# A nanobody against ribosomal protein uL13

The target was large ribosomal subunit protein uL13 from Euryarchaeota.

Target sequence: MIVVDATGLVLGRLASVAAKSLLAGEEVKIVNAEKALITGGRDSIFEDYGQTRARGHKERGPYFPRRPEMILKRTVRGMLPYKMRRGRDAFSRLRIYVGIPRELKGMPLEQPAAAKMRTESNNRYIELGALSRRLGANF

Starting nanobody, numbered sequentially along its chain: QLQLVESGGGLVQAGGSMRLSCAASRNIVYYFMGWHRQAPGKQRELVAKIIEEVPIYADSVKGRFTISRDNTKNTVYLQMNSLKVEDTAVYYCAAESLIGFGDYWGQGTQVTVSS

Predicted starting complex, target first:
Amino acid sequence: MIVVDATGLVLGRLASVAAKSLLAGEEVKIVNAEKALITGGRDSIFEDYGQTRARGHKERGPYFPRRPEMILKRTVRGMLPYKMRRGRDAFSRLRIYVGIPRELKGMPLEQPAAAKMRTESNNRYIELGALSRRLGANF
Amino acid sequence: QLQLVESGGGLVQAGGSMRLSCAASRNIVYYFMGWHRQAPGKQRELVAKIIEEVPIYADSVKGRFTISRDNTKNTVYLQMNSLKVEDTAVYYCAAESLIGFGDYWGQGTQVTVSS
Repeated sequence: MIVVDATGLVLGRLASVAAKSLLAGEEVKIVNAEKALITGGRDSIFEDYGQTRARGHKERGPYFPRRPEMILKRTVRGMLPYKMRRGRDAFSRLRIYVGIPRELKGMPLEQPAAAKMRTESNNRYIELGALSRRLGANF
Repeated sequence: QLQLVESGGGLVQAGGSMRLSCAASRNIVYYFMGWHRQAPGKQRELVAKIIEEVPIYADSVKGRFTISRDNTKNTVYLQMNSLKVEDTAVYYCAAESLIGFGDYWGQGTQVTVSS
């Protein structure tokens, strides 16, 4: 079992590392999911959401609740061979949390170097929690 | 609604190269963008997909195909090298949203690899 702190880790890289560990048979728990990073400009994120609303779809409020743990979990699932039993079994060993649950507070936390944002990059980014709150999630 | 338009297909000799493009009608940051293919009489299969900078490849194309994206153009590319006759198929661009329901598909582009 490994416990990963998502703080400052890039969503896609984190999901890839998690998927590899799960396929190797590890139980993986990810904490602080809301503090994972998505690379991309804040303006382009908000533009997409604003364009959807501007089309007059009033029922478009928080129709797709997008809690940080759910977005990260879907990203990991997308990297697993989910049509196969081994992909589904690997996915069943994954748990993702907002913050750090009480039962994990004494555990050593890992941050895989492969998932860290490169400090020399000019990439823009947003925290997954900020995206989730924009999509109407409460957490 | 996200629209996807493929281009770049055609006829190529075995051992040759070809580059497919998929232009999206809007921002694709929150999607697995990728390519699937369907040969005659076969099921549609994943070729490659990418989110952010992380690619995933089918085993049959690893080392020969490279997926990439240009977010300034909302475009995803599939560079196909060392093409084989068994790569002959209709190639579909696909988008799988992390933050919504449903997948979006292009209309497909034919790739034919002659011996």

All structures and binding outcomes here were predicted by a model, and none was measured experimentally.

## CDR1 and CDR3 around the target's Arg74

The first candidate changed binder phenylalanine 32 to tryptophan and serine 97 to glutamine. Phe32 had rested on target Thr75, Gly78 and Met79, while Ser97's backbone hydrogen-bonded to target Arg74. The calculation strongly disfavored the pair. No reliable complex emerged to show which edit was responsible.

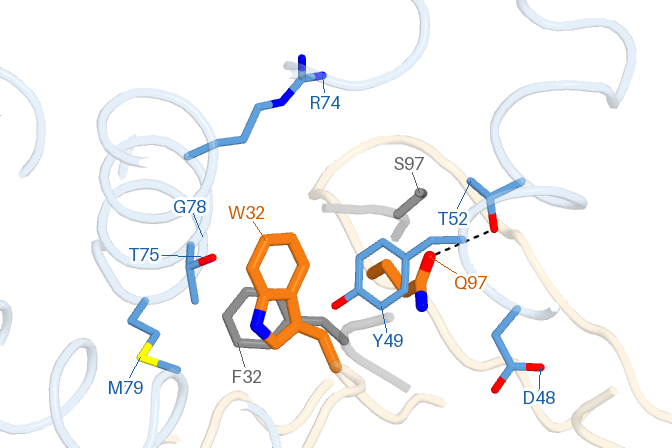
Phenylalanine 32 to tryptophan and serine 97 to glutamine near target Arg74 and Met79, with old side chains gray, new ones orange and target residues blue. Only one of the repeated predictions is pictured each time, with dashes for its possible hydrogen bonds; the discussion ignores those that don't recur across predictions.

Next, serine 97 went to threonine and isoleucine 99 to valine. Their backbones had bonded to target Arg74 and Arg66 respectively, and Ile99 also contacted target Ile71 and Leu135. Predicted binding was much weaker. The model could not place the nanobody confidently, leaving the cause open.

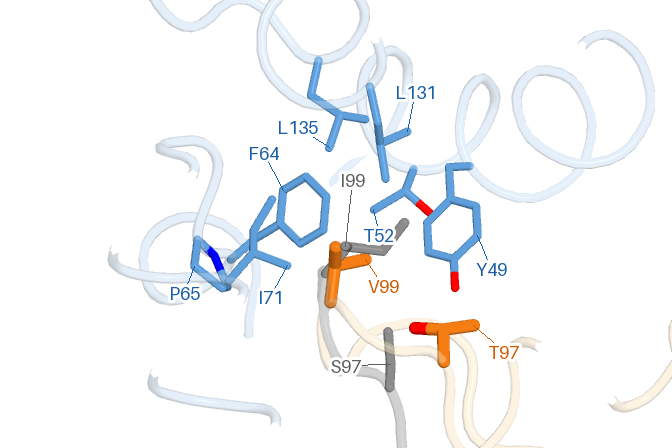
Serine 97 to threonine and isoleucine 99 to valine near target Tyr49, Ile71 and Leu135.

Glycine 100 to arginine came with glycine 102 to aspartate. Only Gly100 had made steady contact, through its backbone to target Arg74. This candidate scored above the start and became the incumbent. Arg100 kept that bond, Asp102 grazed target Arg60, and binder Asn27 gained a hydrogen bond to the backbone of target Ser44. Replacing two flexible glycines may have steadied CDR3.

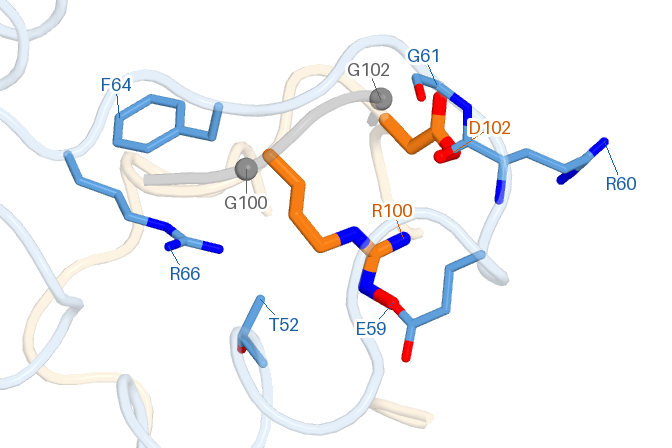
Glycine 100 to arginine and glycine 102 to aspartate near target Arg60 and Arg66.

The fourth candidate changed phenylalanine 32 to tryptophan, isoleucine 99 to valine and arginine 100 to threonine. On the target, the phenylalanine had covered Thr75, Gly78 and Met79, the isoleucine now met Tyr49 and Phe64, and the arginine's backbone held Arg74. The set was predicted to be beneficial and was kept. Trp32 covered the same patch, Val99 lay against target Tyr49, Leu131 and Leu135, and Thr100 brushed target Arg66. Binder Glu96 gained a salt bridge to target Arg74. Shedding positive charge near these arginines may have helped, though no edit was isolated.

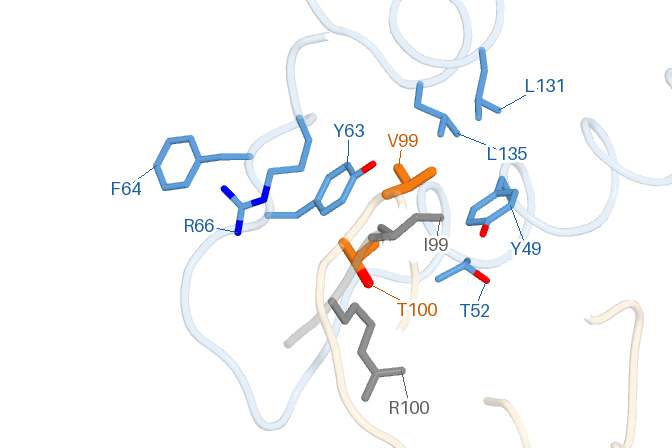
Isoleucine 99 to valine and arginine 100 to threonine near target Tyr49, Arg66 and Leu135.

Tryptophan 32 to leucine was combined with leucine 98 to phenylalanine and phenylalanine 101 to leucine. Trp32 had covered the target's Gly78 patch, Leu98 had skimmed target Leu11, Ile71 and Thr75, and Phe101 had leaned on target Arg66, Met70 and Arg74. The result scored far below the incumbent. Without a dependable pose, contacts offered no explanation.

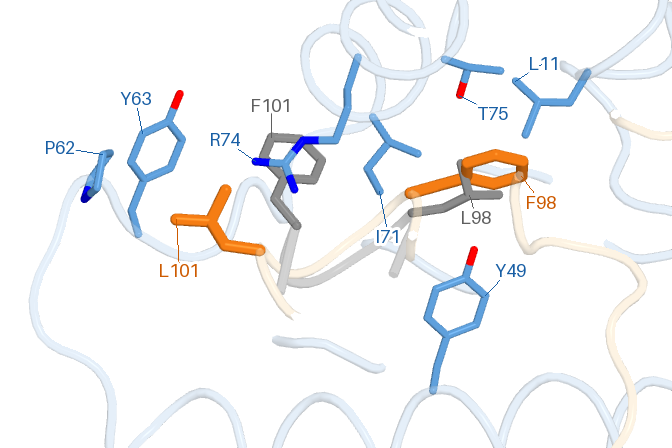
Leucine 98 to phenylalanine and phenylalanine 101 to leucine near target Ile71, Arg74 and Thr75.

## The target's Ile38–Gly40 segment and nearby helices

The sixth candidate changed valine 29 to asparagine, serine 97 to aspartate and phenylalanine 101 to glycine. On the target, the valine had touched Gly40, the serine had grazed Tyr49, and the phenylalanine had met Arg66, Met70 and Arg74. The combination was predicted to be neutral, and the incumbent stayed. Asn29 added contact with target Thr39 and Asp97 hydrogen-bonded to target Tyr49, perhaps offsetting the loss of the ring's packing and binder Glu96's salt bridge.

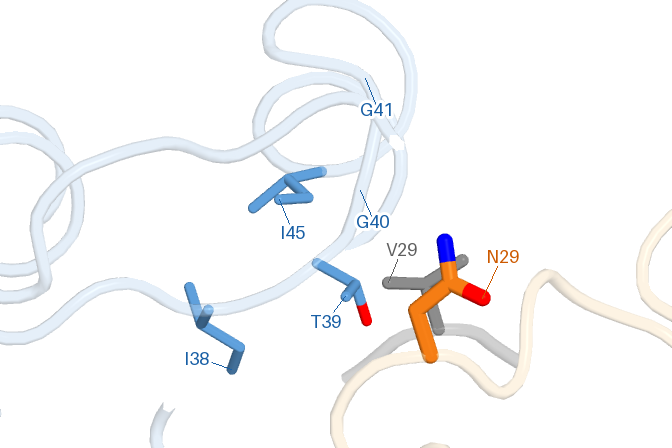
Valine 29 to asparagine near target Thr39 and Gly40.

Valine 29 to asparagine and serine 97 to aspartate then returned with isoleucine 51 to valine. The first two sites adjoined target Gly40 and Tyr49, while Ile51 had lightly touched target Gly12, Thr75 and Met79. Predicted binding weakened sharply, with no trustworthy pose. The difference from the previous candidate lay in shortening Ile51, retaining Phe101, or both.

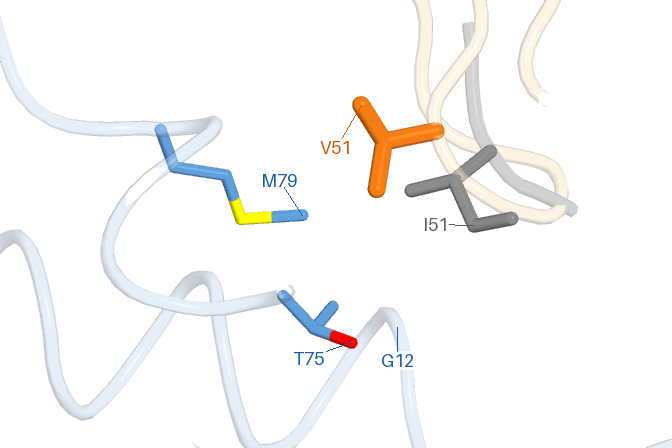
Isoleucine 51 to valine near target Gly12, Thr75 and Met79.

Another candidate changed tyrosine 30 to isoleucine, tryptophan 32 to tyrosine and phenylalanine 101 to glycine. Tyr30 had nestled among target Ile38, Ile45, Tyr49, Ile126 and Leu131, with Trp32 over target Gly78 and Phe101 against target Met70. The calculation disfavored it. Ile30 retained only target Tyr49 and Leu131, and Gly101 scarcely reached target Arg74. Tyr32 kept its patch and bonded to the backbone of target Thr75, so lost packing elsewhere was a plausible cost.

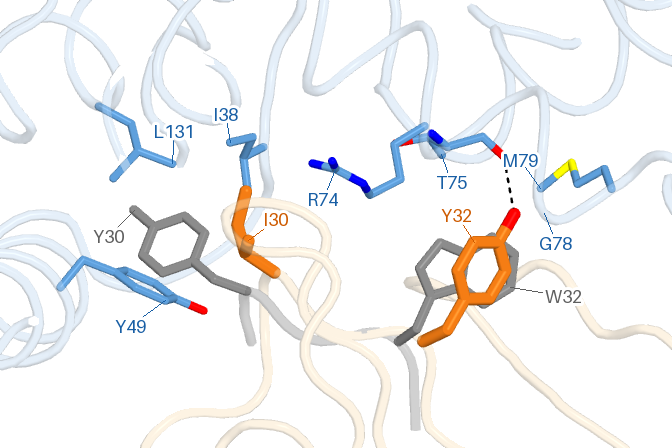
Tyrosine 30 to isoleucine and tryptophan 32 to tyrosine near target Ile38, Tyr49 and Gly78.

Valine 29 to asparagine next accompanied leucine 98 to phenylalanine and aspartate 102 to arginine. Val29 had met target Gly40, Leu98 had brushed target Leu11, Ile71 and Thr75, and Asp102 had no steady partner. This candidate scored far below the incumbent. Asn29 bonded to target Ser44 and Phe98 reached target Ile38, but binder Trp32 lost target Gly78 and Met79. The added ring may have shifted the interface, and Arg102 brought like charge beside target Arg60.

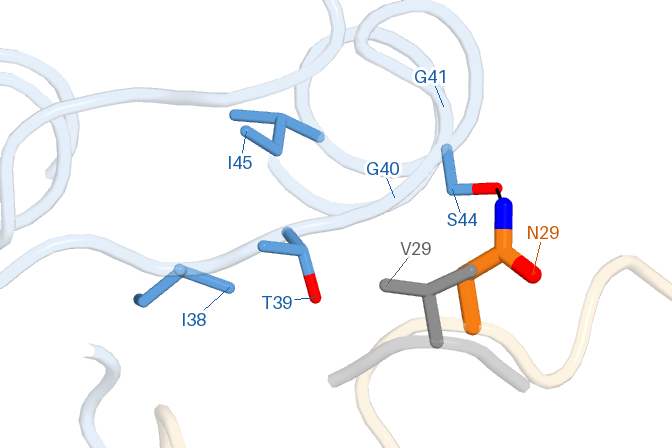
Valine 29 to asparagine near target Gly40 and Ser44.

The tenth candidate changed tyrosine 30 to phenylalanine, threonine 100 to glutamine and aspartate 103 to serine. Tyr30 had occupied the target's Ile38 patch, Thr100 had grazed target Arg66, and Asp103 had made no lasting contact. The edits were predicted to be strongly deleterious. Phe30 lost target Ile45 and Ile126, Gln100 skimmed target Pro62 and Arg74, and Ser103 remained unengaged. These modest shifts did not explain so large a decline.

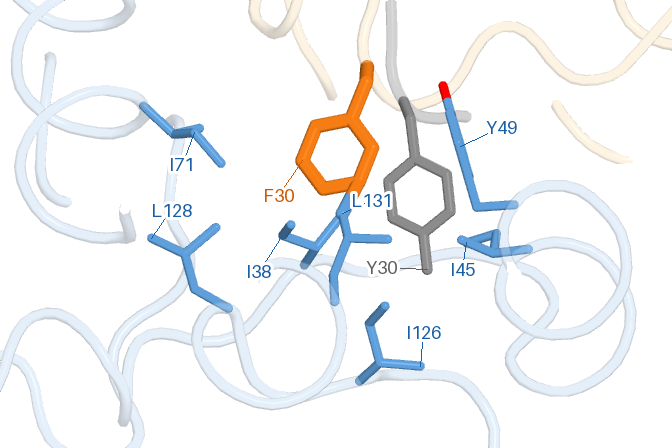
Tyrosine 30 to phenylalanine near target Ile38, Ile45 and Ile126.

## CDR2 beside the target's Gly12 and Arg13

Glutamate 52 to phenylalanine and glutamate 53 to tyrosine came with valine 99 to alanine. Glu52 had hydrogen-bonded to target Gly12 and Thr39, Glu53 had formed a salt bridge with target Arg13, and Val99 had contacted target Tyr49, Leu131 and Leu135. The calculation heavily disfavored this candidate. The nanobody docked differently, with Phe52 against target Leu11 and Phe64, Tyr53 bonded to target Asp48, and Ala99 on target Tyr63. The glutamates' polar contacts may have helped set the original orientation.

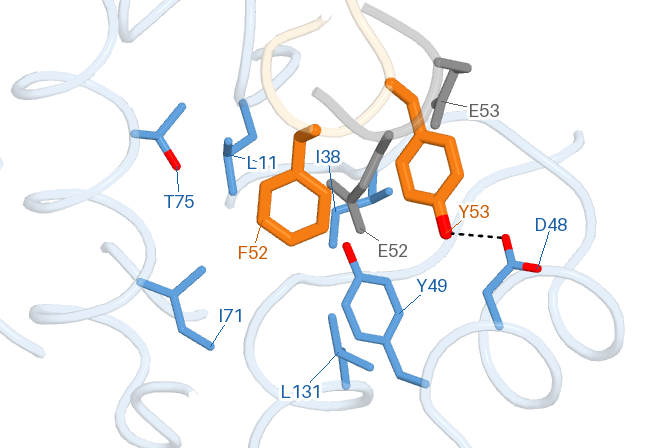
Glutamate 52 to phenylalanine and glutamate 53 to tyrosine near target Leu11 and Asp48, with the old binder laid onto the new pose.

## CDR1 across the target's Ile38 and Gly78 patches

The next candidate changed tyrosine 30 to phenylalanine, leucine 98 to tyrosine and aspartate 102 to phenylalanine. Tyr30 had filled the target's Ile38 patch, Leu98 had lain loosely by target Ile71, and Asp102 had lacked a stable partner. Predicted binding was far weaker. No convincing complex formed, although crowding at position 98 would fit both earlier phenylalanine edits there.

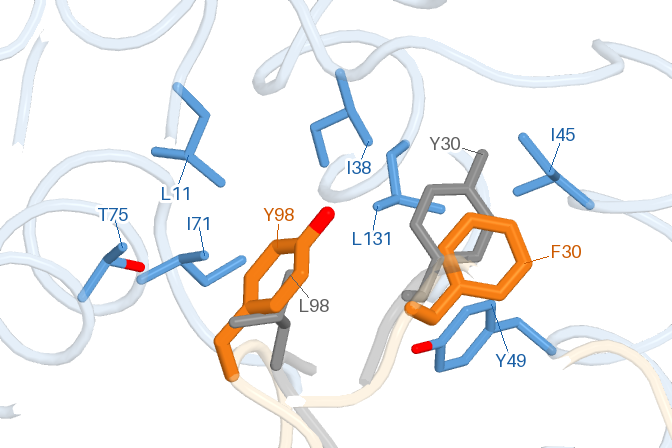
Tyrosine 30 to phenylalanine and leucine 98 to tyrosine near target Ile38 and Ile71, with the variant laid onto the incumbent's pose.

Valine 29 to asparagine and phenylalanine 101 to glycine were then joined by tyrosine 30 to leucine. The old residues had touched, respectively, the target's Gly40, its Arg66, Met70 and Arg74, and its Ile38 patch. Favored by the calculation, this candidate became the incumbent. Asn29 bonded to the backbone of target Thr39, Leu30 met target Ile38 and Leu131, and Gly101 only grazed target Arg74. Binder Trp32 gained a bond to that arginine's backbone, and binder Ile51 settled onto target Thr75. The neutral sixth candidate had shared Asn29 and Gly101, suggesting that Leu30, keeping Ser97, or both made the difference.

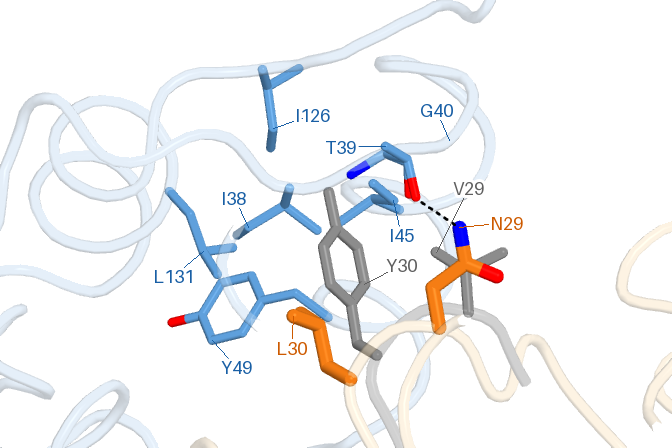
Valine 29 to asparagine and tyrosine 30 to leucine near target Ile38, Thr39 and Leu131.

Asparagine 29 to glycine was paired with tryptophan 32 to arginine. Asn29 had engaged target Thr39 and Ile45, while Trp32 had bonded to the target backbone at Arg74 and Thr75 and covered Gly78 and Met79. The pair scored far below the incumbent. No pose was reliable, but exchanging a broad ring for positive charge beside an arginine-rich helix was plausibly costly.

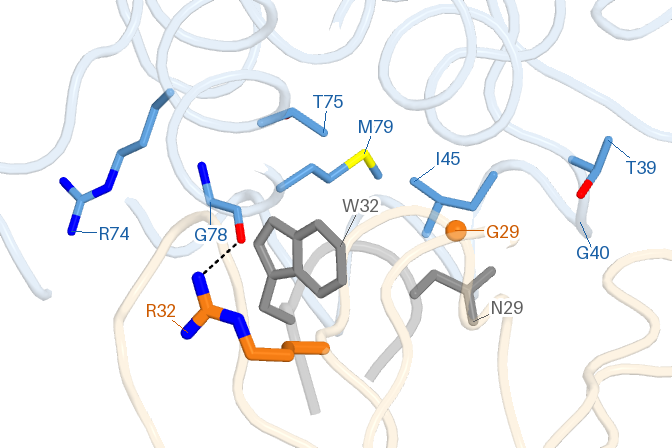
Asparagine 29 to glycine and tryptophan 32 to arginine near target Thr39, Arg74 and Gly78.

A further candidate changed asparagine 29 to isoleucine, tryptophan 32 to tyrosine and isoleucine 51 to valine. On the target, the asparagine had bonded to Thr39 and the tryptophan to Arg74 and Thr75, while the isoleucine rested on Thr75. Predicted binding was weaker. Ile29 contacted target Gly40 and Ile45 without a hydrogen bond, Tyr32 lost target Arg74 and Met79, and Val51 made only glancing contacts. Any of these losses could have contributed.

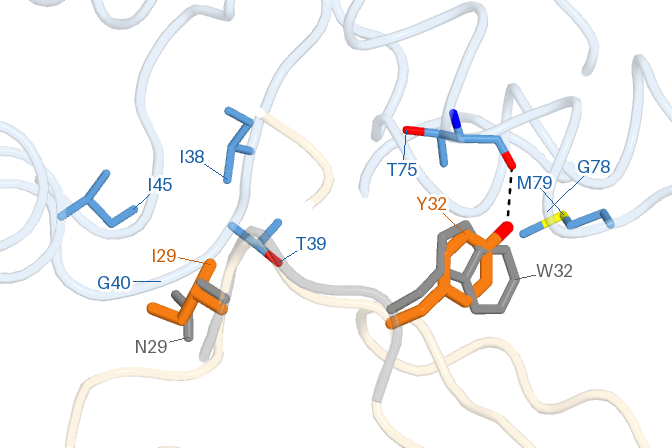
Asparagine 29 to isoleucine and tryptophan 32 to tyrosine near target Thr39, Ile45 and Thr75.

## The whole interface

The thirteenth candidate was the best design, scoring far above the start. It carried Asn29, Leu30, Trp32, Val99, Thr100, Gly101 and Asp102, and its interface was confidently predicted.

Its sequence: QLQLVESGGGLVQAGGSMRLSCAASRNINLYWMGWHRQAPGKQRELVAKIIEEVPIYADSVKGRFTISRDNTKNTVYLQMNSLKVEDTAVYYCAAESLVTGDDYWGQGTQVTVSS

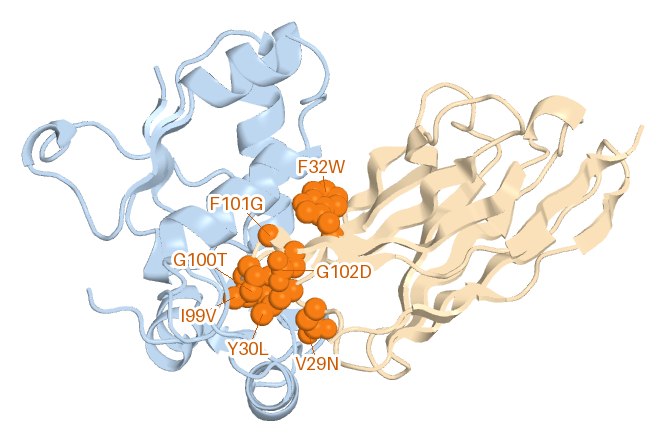
The whole final complex, with the target pale blue, the binder pale orange and side chains that differ from the start as orange spheres.

In CDR1, the predictions favored a broad aromatic at position 32 over target Gly78 and Met79, with tryptophan also hydrogen-bonding to the helix backbone. They favored leucine at 30 against target Ile38 and Leu131, alongside a hydrogen-bonding asparagine at 29 by target Thr39. In CDR2, the best design retained Glu52 bonded to target Gly12 and Thr39, Lys49 bonded to target Gly78, and aliphatic residues at 51, 54 and 56 around target Thr75 and Met79. Its CDR3 supplied aliphatic packing at 98 and 99, with acids at 96 and 102 pairing with target Arg77 and Arg60.

The calculation disfavored candidates with aromatics at binder positions 52, 53 or 98, phenylalanine at 30, leucine, arginine or tyrosine at 32, or valine at 51. Every edit came with others, so these preferences were tentative: even Trp32 appeared in both a strongly disfavored candidate and the best one.